# Mutating a minibinder against a TIGR00266 family protein

The target is a TIGR00266 family protein, or possibly one domain of it: MDIDIRHSPSFAVARIRLGGGESVRAESGAMMATSAGIEVTAKAEGGLTKGLKRSVLGGESLFLTRLTAGPDGGWVDLAPDLPGDMTTIEVGPGVNLARGAWLCSSDKVEINTKWGGFKNLAGGEGGFLVRAEGSGPVLASCYGALDLVELGQGETMVLDSGHLVAFSDGVSYTTRKVTRGIVQSLKSGERLVFELTGPGQVWTQSRNPSGLKSG

Its binding site spans short helices, strands and glycine-rich loops, mixing hydrophobic side chains with charged groups and exposed backbone.

The starting design is a helical minibinder of 94 residues: EISIYYLLSLGKEGRKEFFREMVESGNPEERIAELLRDNAYTASFNERMNMFFEFAEFLAEYRGEDRDDVIDRMKEALKNYPELQQLVDFIESL

Predicted complex (target, then binder):
């Protein structure tokens, strides 16, 4: 498949070009337009519970659309919910993403929604991160401006979870909860932060969606 | 008017506390529909769907009800809001 990003950096839209019979998995809310003959199939991956009428378990699932081109190929346009930028990340053998930053991936890339090991489990934050595994492109989107931070060996940064887009396999991390300051006027509020240690790459977004007010 | 991303930042136990208050205030099916409506243009589809099912599991446990029956009632409440039709369509396709 071929990925063409337009209107970067502020209002990015991606056109995914598919060969005959080729598929892509995409965030279900991002589908803006398609060529004729694209088959659209709803899927839920990870977090499934056997023996129930609906085999979906909240907090640990990736709700996606599989888009399949007919024999003559086709295209799909993807636009994220929030204004910002996009980047392709070549997976080999893996990259870690905030679940909300994953936009689409090739069928040759598996998305693991239950990863993170005991560090994520100790914080009770299973499902915040997903891991793209295999080989091929993953497309990430961000809210606001996208930055790439290069961490040297042993170099550490602390990042509010709302500003995280992705980080490469070489980056190790721990998570912790921090009390919001008195400026926040929250009596018992805590927020998740990441402590990231190189070597590797960290993609960040300049806007934090946790402060958005809808309505 | 609360962001789903703020609720994610609270962790599972913090979200359970928020859910308990929501249920105890009455009309929990309508309240979750209103939360999802208020986040329809700011929270990703994945995060809205995960919130829907996480609350369904909480509500089913809290009331001692079948999860699929809770999901069906919550889904009906979503139908009152045009901006939530994509979620309804997806739930019905599962």
């Amino acid at each position: 498949m071929d990925i063409d990003i337009r209107h970067s950096p502020s209002f990015a839209v991606a056109r995914i070009r598919l060969g005959g019979g080729e598929s892509v998995r995409a965030e279900s809310g991002a589908m803006m337009a398609t060529s004729a003959g694209i088959e659209v199939t709803a899927k839920a991956e990870g977090g499934l519970t056997k023996g129930l009428k609906r085999s979906v378990l909240g907090g640990e699932s990736l709700f996606l659309t599989r888009l399949t081109a007919g024999p003559d190929g086709g295209w799909v346009d993807l636009a994220p919910d929030l204004p910002g930028d996009m980047t392709t990340i070549e997976v080999g053998p893996g990259v870690n993403l905030a679940r909300g930053a994953w936009l689409c991936s090739s069928d040759k890339v598996e998305i693991n929604t239950k990863w993170g090991g005991f560090k994520n489990l100790a914080g009770g934050e299973g499902g915040f991160l997903v891991r793209a595994e295999g080989s091929g492109p993953v497309l990430a989107s961000c809210y606001g401006a996208l930055d790439l931070v290069e961490l040297g060996q042993g170099e550490t940064m602390v990042l509010d979870s709302g500003h995280l887009v992705a980080f490469s396999d070489g980056v190790s991390y721990t998570t912790r909860k921090v009390t919001r300051g008195i400026v926040q006027s929250l009596k018992s509020g805590e927020r998740l932060v990441f402590e990231l240690t190189g070597p590797g790459q960290v993609w960040t977004q300049s806007r934090n969606p946790s402060g958005l007010k809808s309505g | 008017e609360i962001s789903i991303y703020y609720l994610l930042s609270l962790g599972k136990e913090g979200r359970k506390e928020f859910f308990r208050e929501m249920v105890e205030s009455g009309n929990p099916e309508e309240r979750i529909a209103e939360l999802l409506r208020d986040n329809a243009y700011t929270a990703s589809f994945n995060e809205r769907m995960n919130m829907f099912f996480e609350f369904a599991e909480f509500l089913a446990e809290y009331r001692g009800e079948d999860r699929d029956d809770v999901i069906d009632r919550m889904k009906e409440a979503l139908k009152n809001y045009p901006e939530l039709q994509q979620l309804v369509d997806f739930i019905e396709s599962l």

All structures and changes in binding here come from computation, not experiment. Each variant mutates the incumbent, the best binder so far, and is compared with it. Residues belong to the binder unless marked as the target's.

## R15Q

Q: What happens when glutamine replaces arginine in helix 2?

A: The variant ranks far worse. R15 only grazes target E125, yet with Q15 the binder cannot be placed reliably. Lost charge attraction may contribute, but so slight a contact hardly explains the drop.

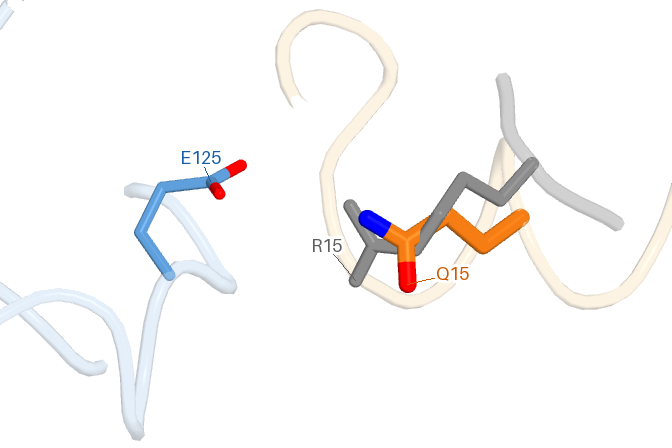
R15Q laid onto the earlier pose near target E125, with the old side chain gray, the new one orange and the target's residues blue. Each close-up shows one of several predicted models, with close polar atoms joined by dashes; the description keeps to bonds found in a majority of the models.

## D68E

Q: Does a longer acid in helix 5 matter?

A: The mutation is predicted to be harmless but brings no gain. D68 touches target K53 and hydrogen-bonds to its backbone, while E68 forms a salt bridge with target R54, apparently an even trade.

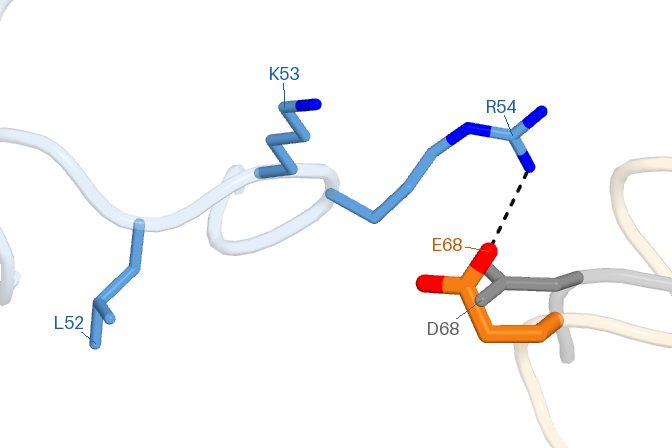
D68E with target L52, K53 and R54.

## R67E

Q: What about reversing the neighboring charge?

A: The ranking hardly moves. R67 hydrogen-bonds to the backbone of target R54 and V56, whereas E67 makes no lasting contact. A new contact between L94 and target K43 may compensate.

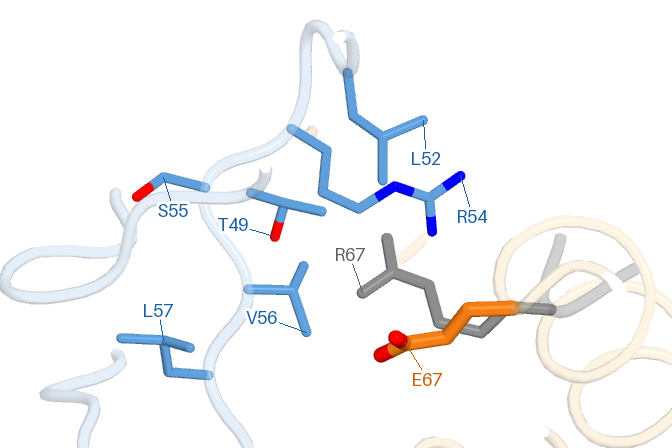
R67E with target R54, S55, V56 and L57.

## R67M

Q: And methionine at that position?

A: The predicted effect is again neutral. M67 loses the hydrogen bonds and just brushes target V56, while E54 meets target G59 and L94 meets target K43. Both substitutions suggest that the arginine's bonds are dispensable in this design.

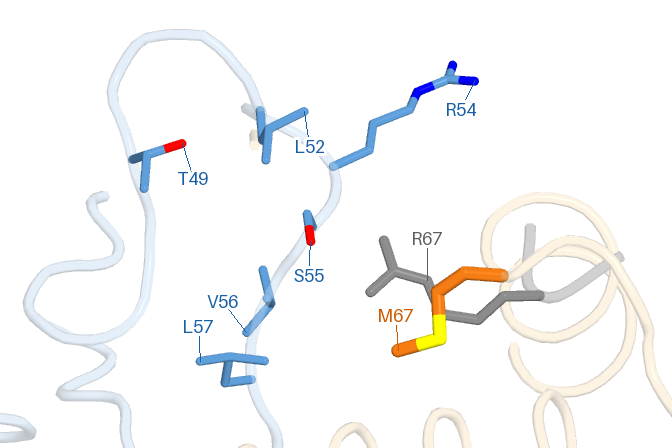
R67M with target R54, S55, V56 and L57.

## E57V

Q: How does valine fare in place of this helix 4 glutamate?

A: It ranks about the same. E57 skims target V56, L57 and G58, while V57 rests against that glycine. R67 gains a hydrogen bond to target S55 and N50 loses one to target G59, perhaps balancing out.

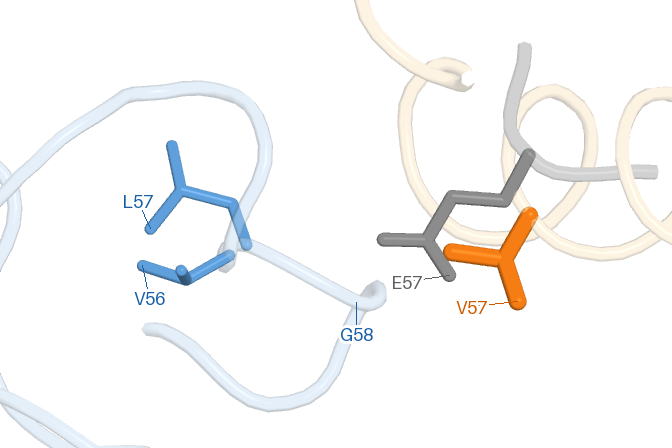
E57V with target V56, L57 and G58.

## F45M

Q: What if a flexible methionine replaces an aromatic ring in helix 4?

A: The variant ranks better and becomes the incumbent. F45 lies against target S28, G29 and F63. M45 keeps the contact with target S28, and its backbone hydrogen-bonds to target E27. S44 also reaches target E27, and L94 meets target A42 and K43. The slimmer side chain may let the helix settle more comfortably.

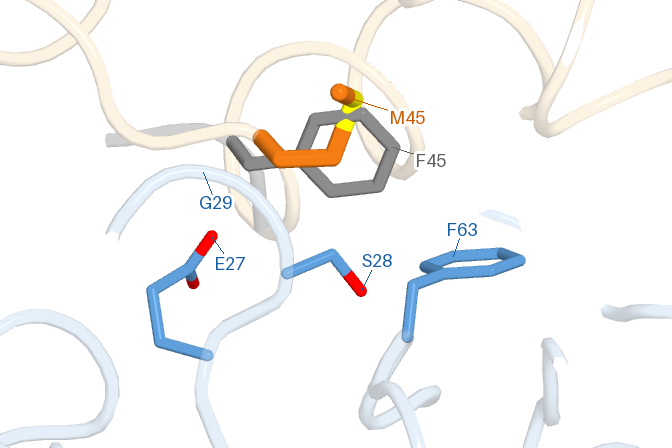
F45M with target E27, S28, G29 and F63.

## T42S

Q: With M45 carried forward, what does removing a methyl group in helix 3 do?

A: It leaves the ranking about level. T42 lightly touches target D81, L82, L212 and S214, and S42 grazes only the leucines. R15 and S44 gain hydrogen bonds to target G126 and D81, respectively, without evident benefit.

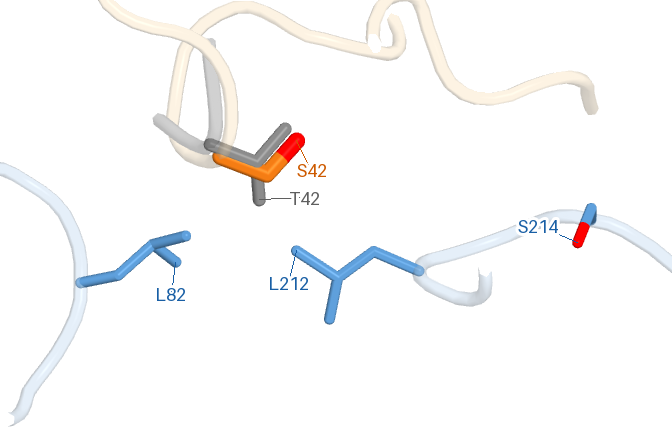
T42S with target L82, L212 and S214.

## E57D

Q: What follows from shortening the acid at position 57?

A: The predicted effect is negligible. In this incumbent, E57 touches target L57 and hydrogen-bonds to the backbone of target G58, which D57 scarcely reaches. Nearby contacts rearrange, and a new hydrogen bond from E47 to target G100 may offset the losses.

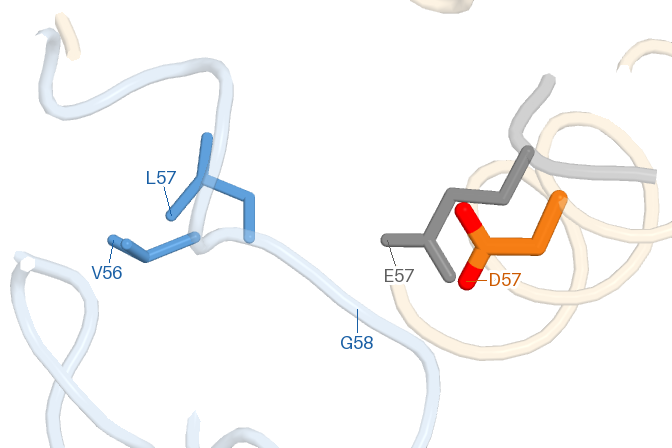
E57D with target V56, L57 and G58.

## E54S

Q: How does serine compare with glutamate one turn earlier?

A: It ranks worse. Both residues contact target G58, but the binder shifts. S3, Y6 and S44 lose contacts with target P209, S210 and E27, respectively, while I2 and Y6 find target L186 and E190. The cost may lie in this repositioning, since the local contact does not explain it.

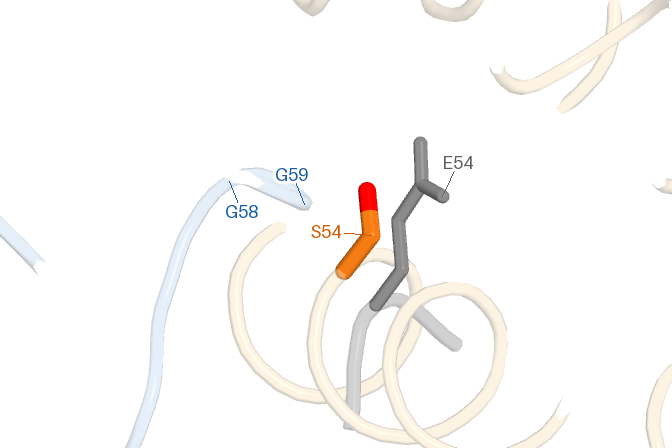
E54S with target G58 and G59.

## F90L

Q: What happens when leucine replaces phenylalanine in helix 6?

A: The mutation is predicted to be harmful. F90 nestles among target S28, A42, F63 and L64, whereas L90 only brushes the first two. Leucine is hydrophobic too, but probably too small to span this patch.

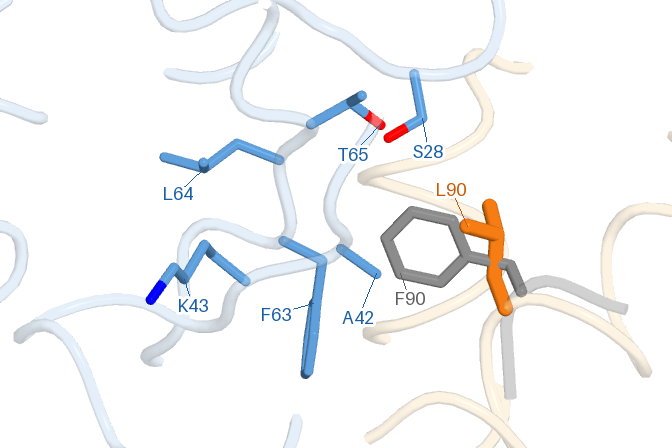
F90L with target S28, A42, F63 and L64.

## M49W

Q: What does tryptophan do at position 49?

A: The predicted effect is negative. Like M49, W49 lies against target F63, and it adds a hydrogen bond to target S61. N46 and E47 gain contacts, but N50 and F53 both lose target F63, and N50 loses its bond to target G59. The bulky ring seems to displace its neighbors.

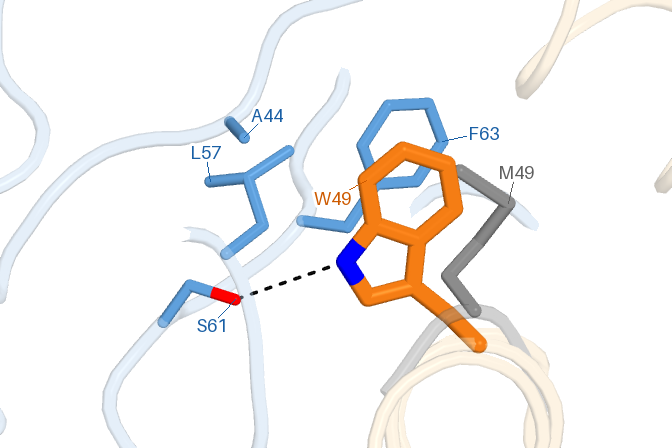
M49W with target A44, L57, S61 and F63.

## D68E alongside M45

Q: How does D68E fare now that the incumbent carries M45?

A: It ranks far worse. D68 has no stable target contact here, and the E68 variant yields no dependable bound model, so contacts cannot explain the result. A mutation tolerated in one design need not be tolerated in a close relative.

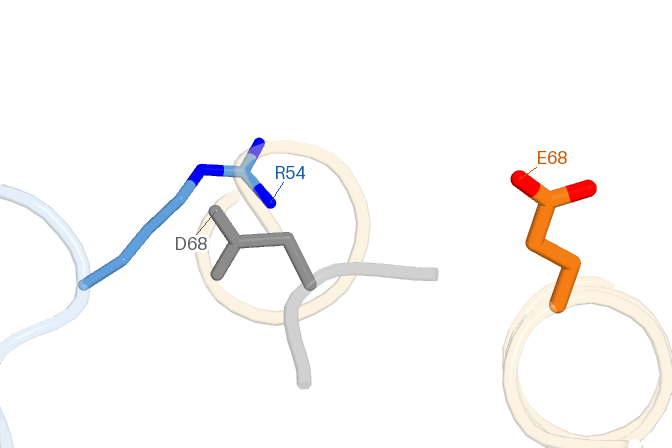
D68E laid onto the earlier pose near target R54.

## S9M

Q: What if a small polar residue in helix 1 becomes methionine?

A: The mutation is predicted to be helpful and joins F45M in the incumbent. S9 hardly reaches target L192, while M9 fits against target F128, S161, T175, L192 and F194. The binder shifts, bringing Y5 to target F128 and L8 to target G127, and breaking E47's salt bridge with target R99. Filling this largely hydrophobic pocket plausibly outweighs the contacts lost.

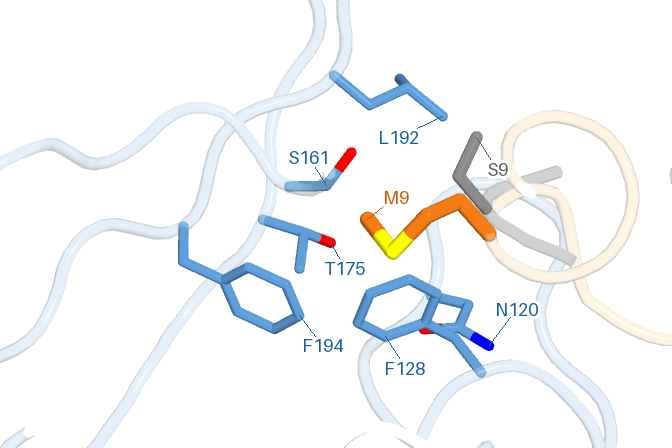
S9M, with the old binder laid onto the new pose, among target F128, S161, T175, L192 and F194.

## E47R

Q: What comes of reversing the charge at position 47?

A: The variant ranks far worse. E47 sits against target R99 and hydrogen-bonds to the backbone of target G100. With R47, no reliable placement emerges, possibly because the two arginines repel each other.

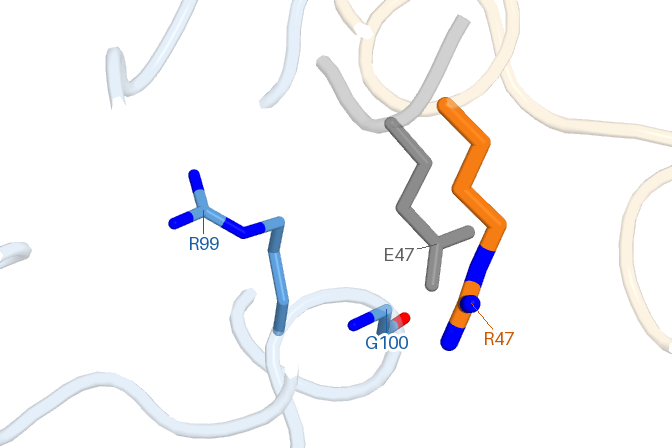
E47R with target R99 and G100.

## N46D

Q: What about adding a negative charge next door?

A: The ranking is essentially unchanged, so N46 stays. Both residues touch target R99 and hydrogen-bond to the backbone of target F63. D46 adds a salt bridge with that arginine and touches target L62, but loses a backbone hydrogen bond to target E27, which S44 now bonds. The cost of stripping water from a charge may cancel the gain.

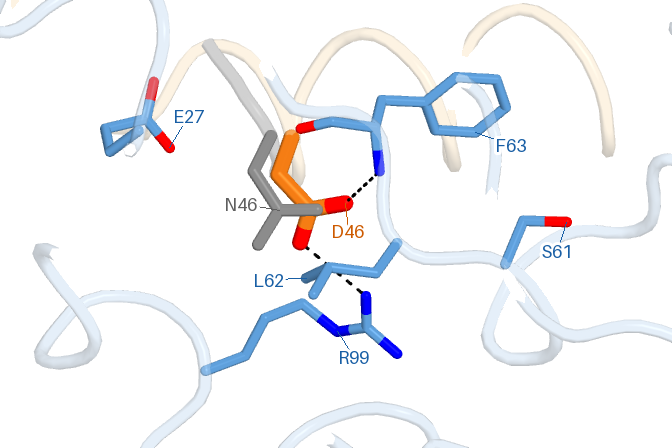
N46D with target E27, L62, F63 and R99.

## Y5Q

Q: How does glutamine compare with tyrosine in helix 1?

A: It ranks better, making this variant the incumbent. Y5 contacts target F128 and P209, while Q5 keeps only the former. A slimmer side chain may suit the space beside M9, though the contacts alone do not explain the gain.

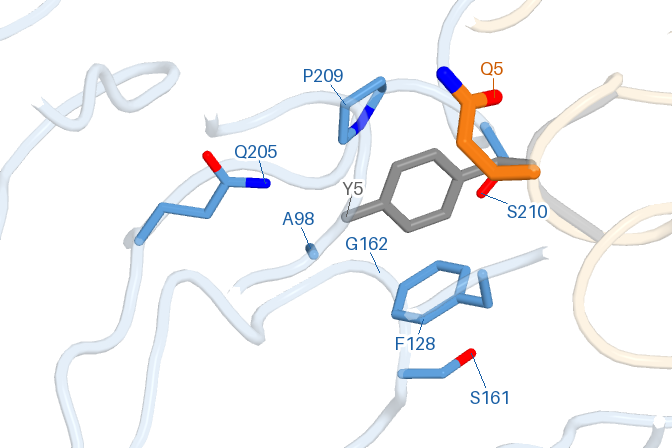
Y5Q with target F128, S161, P209 and S210.

## F45M, S9M and Y5Q together

The best design carries these three mutations and ranks far better than the start, with a confidently predicted interface: EISIQYLLMLGKEGRKEFFREMVESGNPEERIAELLRDNAYTASMNERMNMFFEFAEFLAEYRGEDRDDVIDRMKEALKNYPELQQLVDFIESL

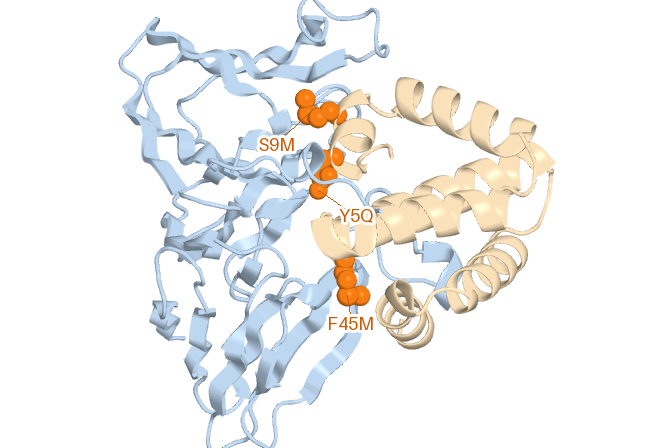
The final complex, with the target pale blue, the binder pale orange and the mutated side chains as orange spheres.

## What this target wants

The predictions favor well-fitted hydrophobic side chains on two patches. Around target S28 and F63, they prefer methionine to the aromatic residues tried at 45 and 49, but phenylalanine to leucine at 90. Around target F128, L192 and F194, they favor a long nonpolar methionine at 9, with glutamine nearby at 5.

Helix 4 supplies modelled hydrogen bonds to the target's backbone through N46, E47 and N50, and position 46 also accepts aspartate. Positions 42, 57 and 67 tolerate the substitutions tried without benefiting from them.

The predictions argue against arginine at 47, beside target R99, and for keeping R15, E54 and, once M45 is present, D68. Those three make little direct contact with the target, so a sparse set of contacts does not mean that a position is free to change.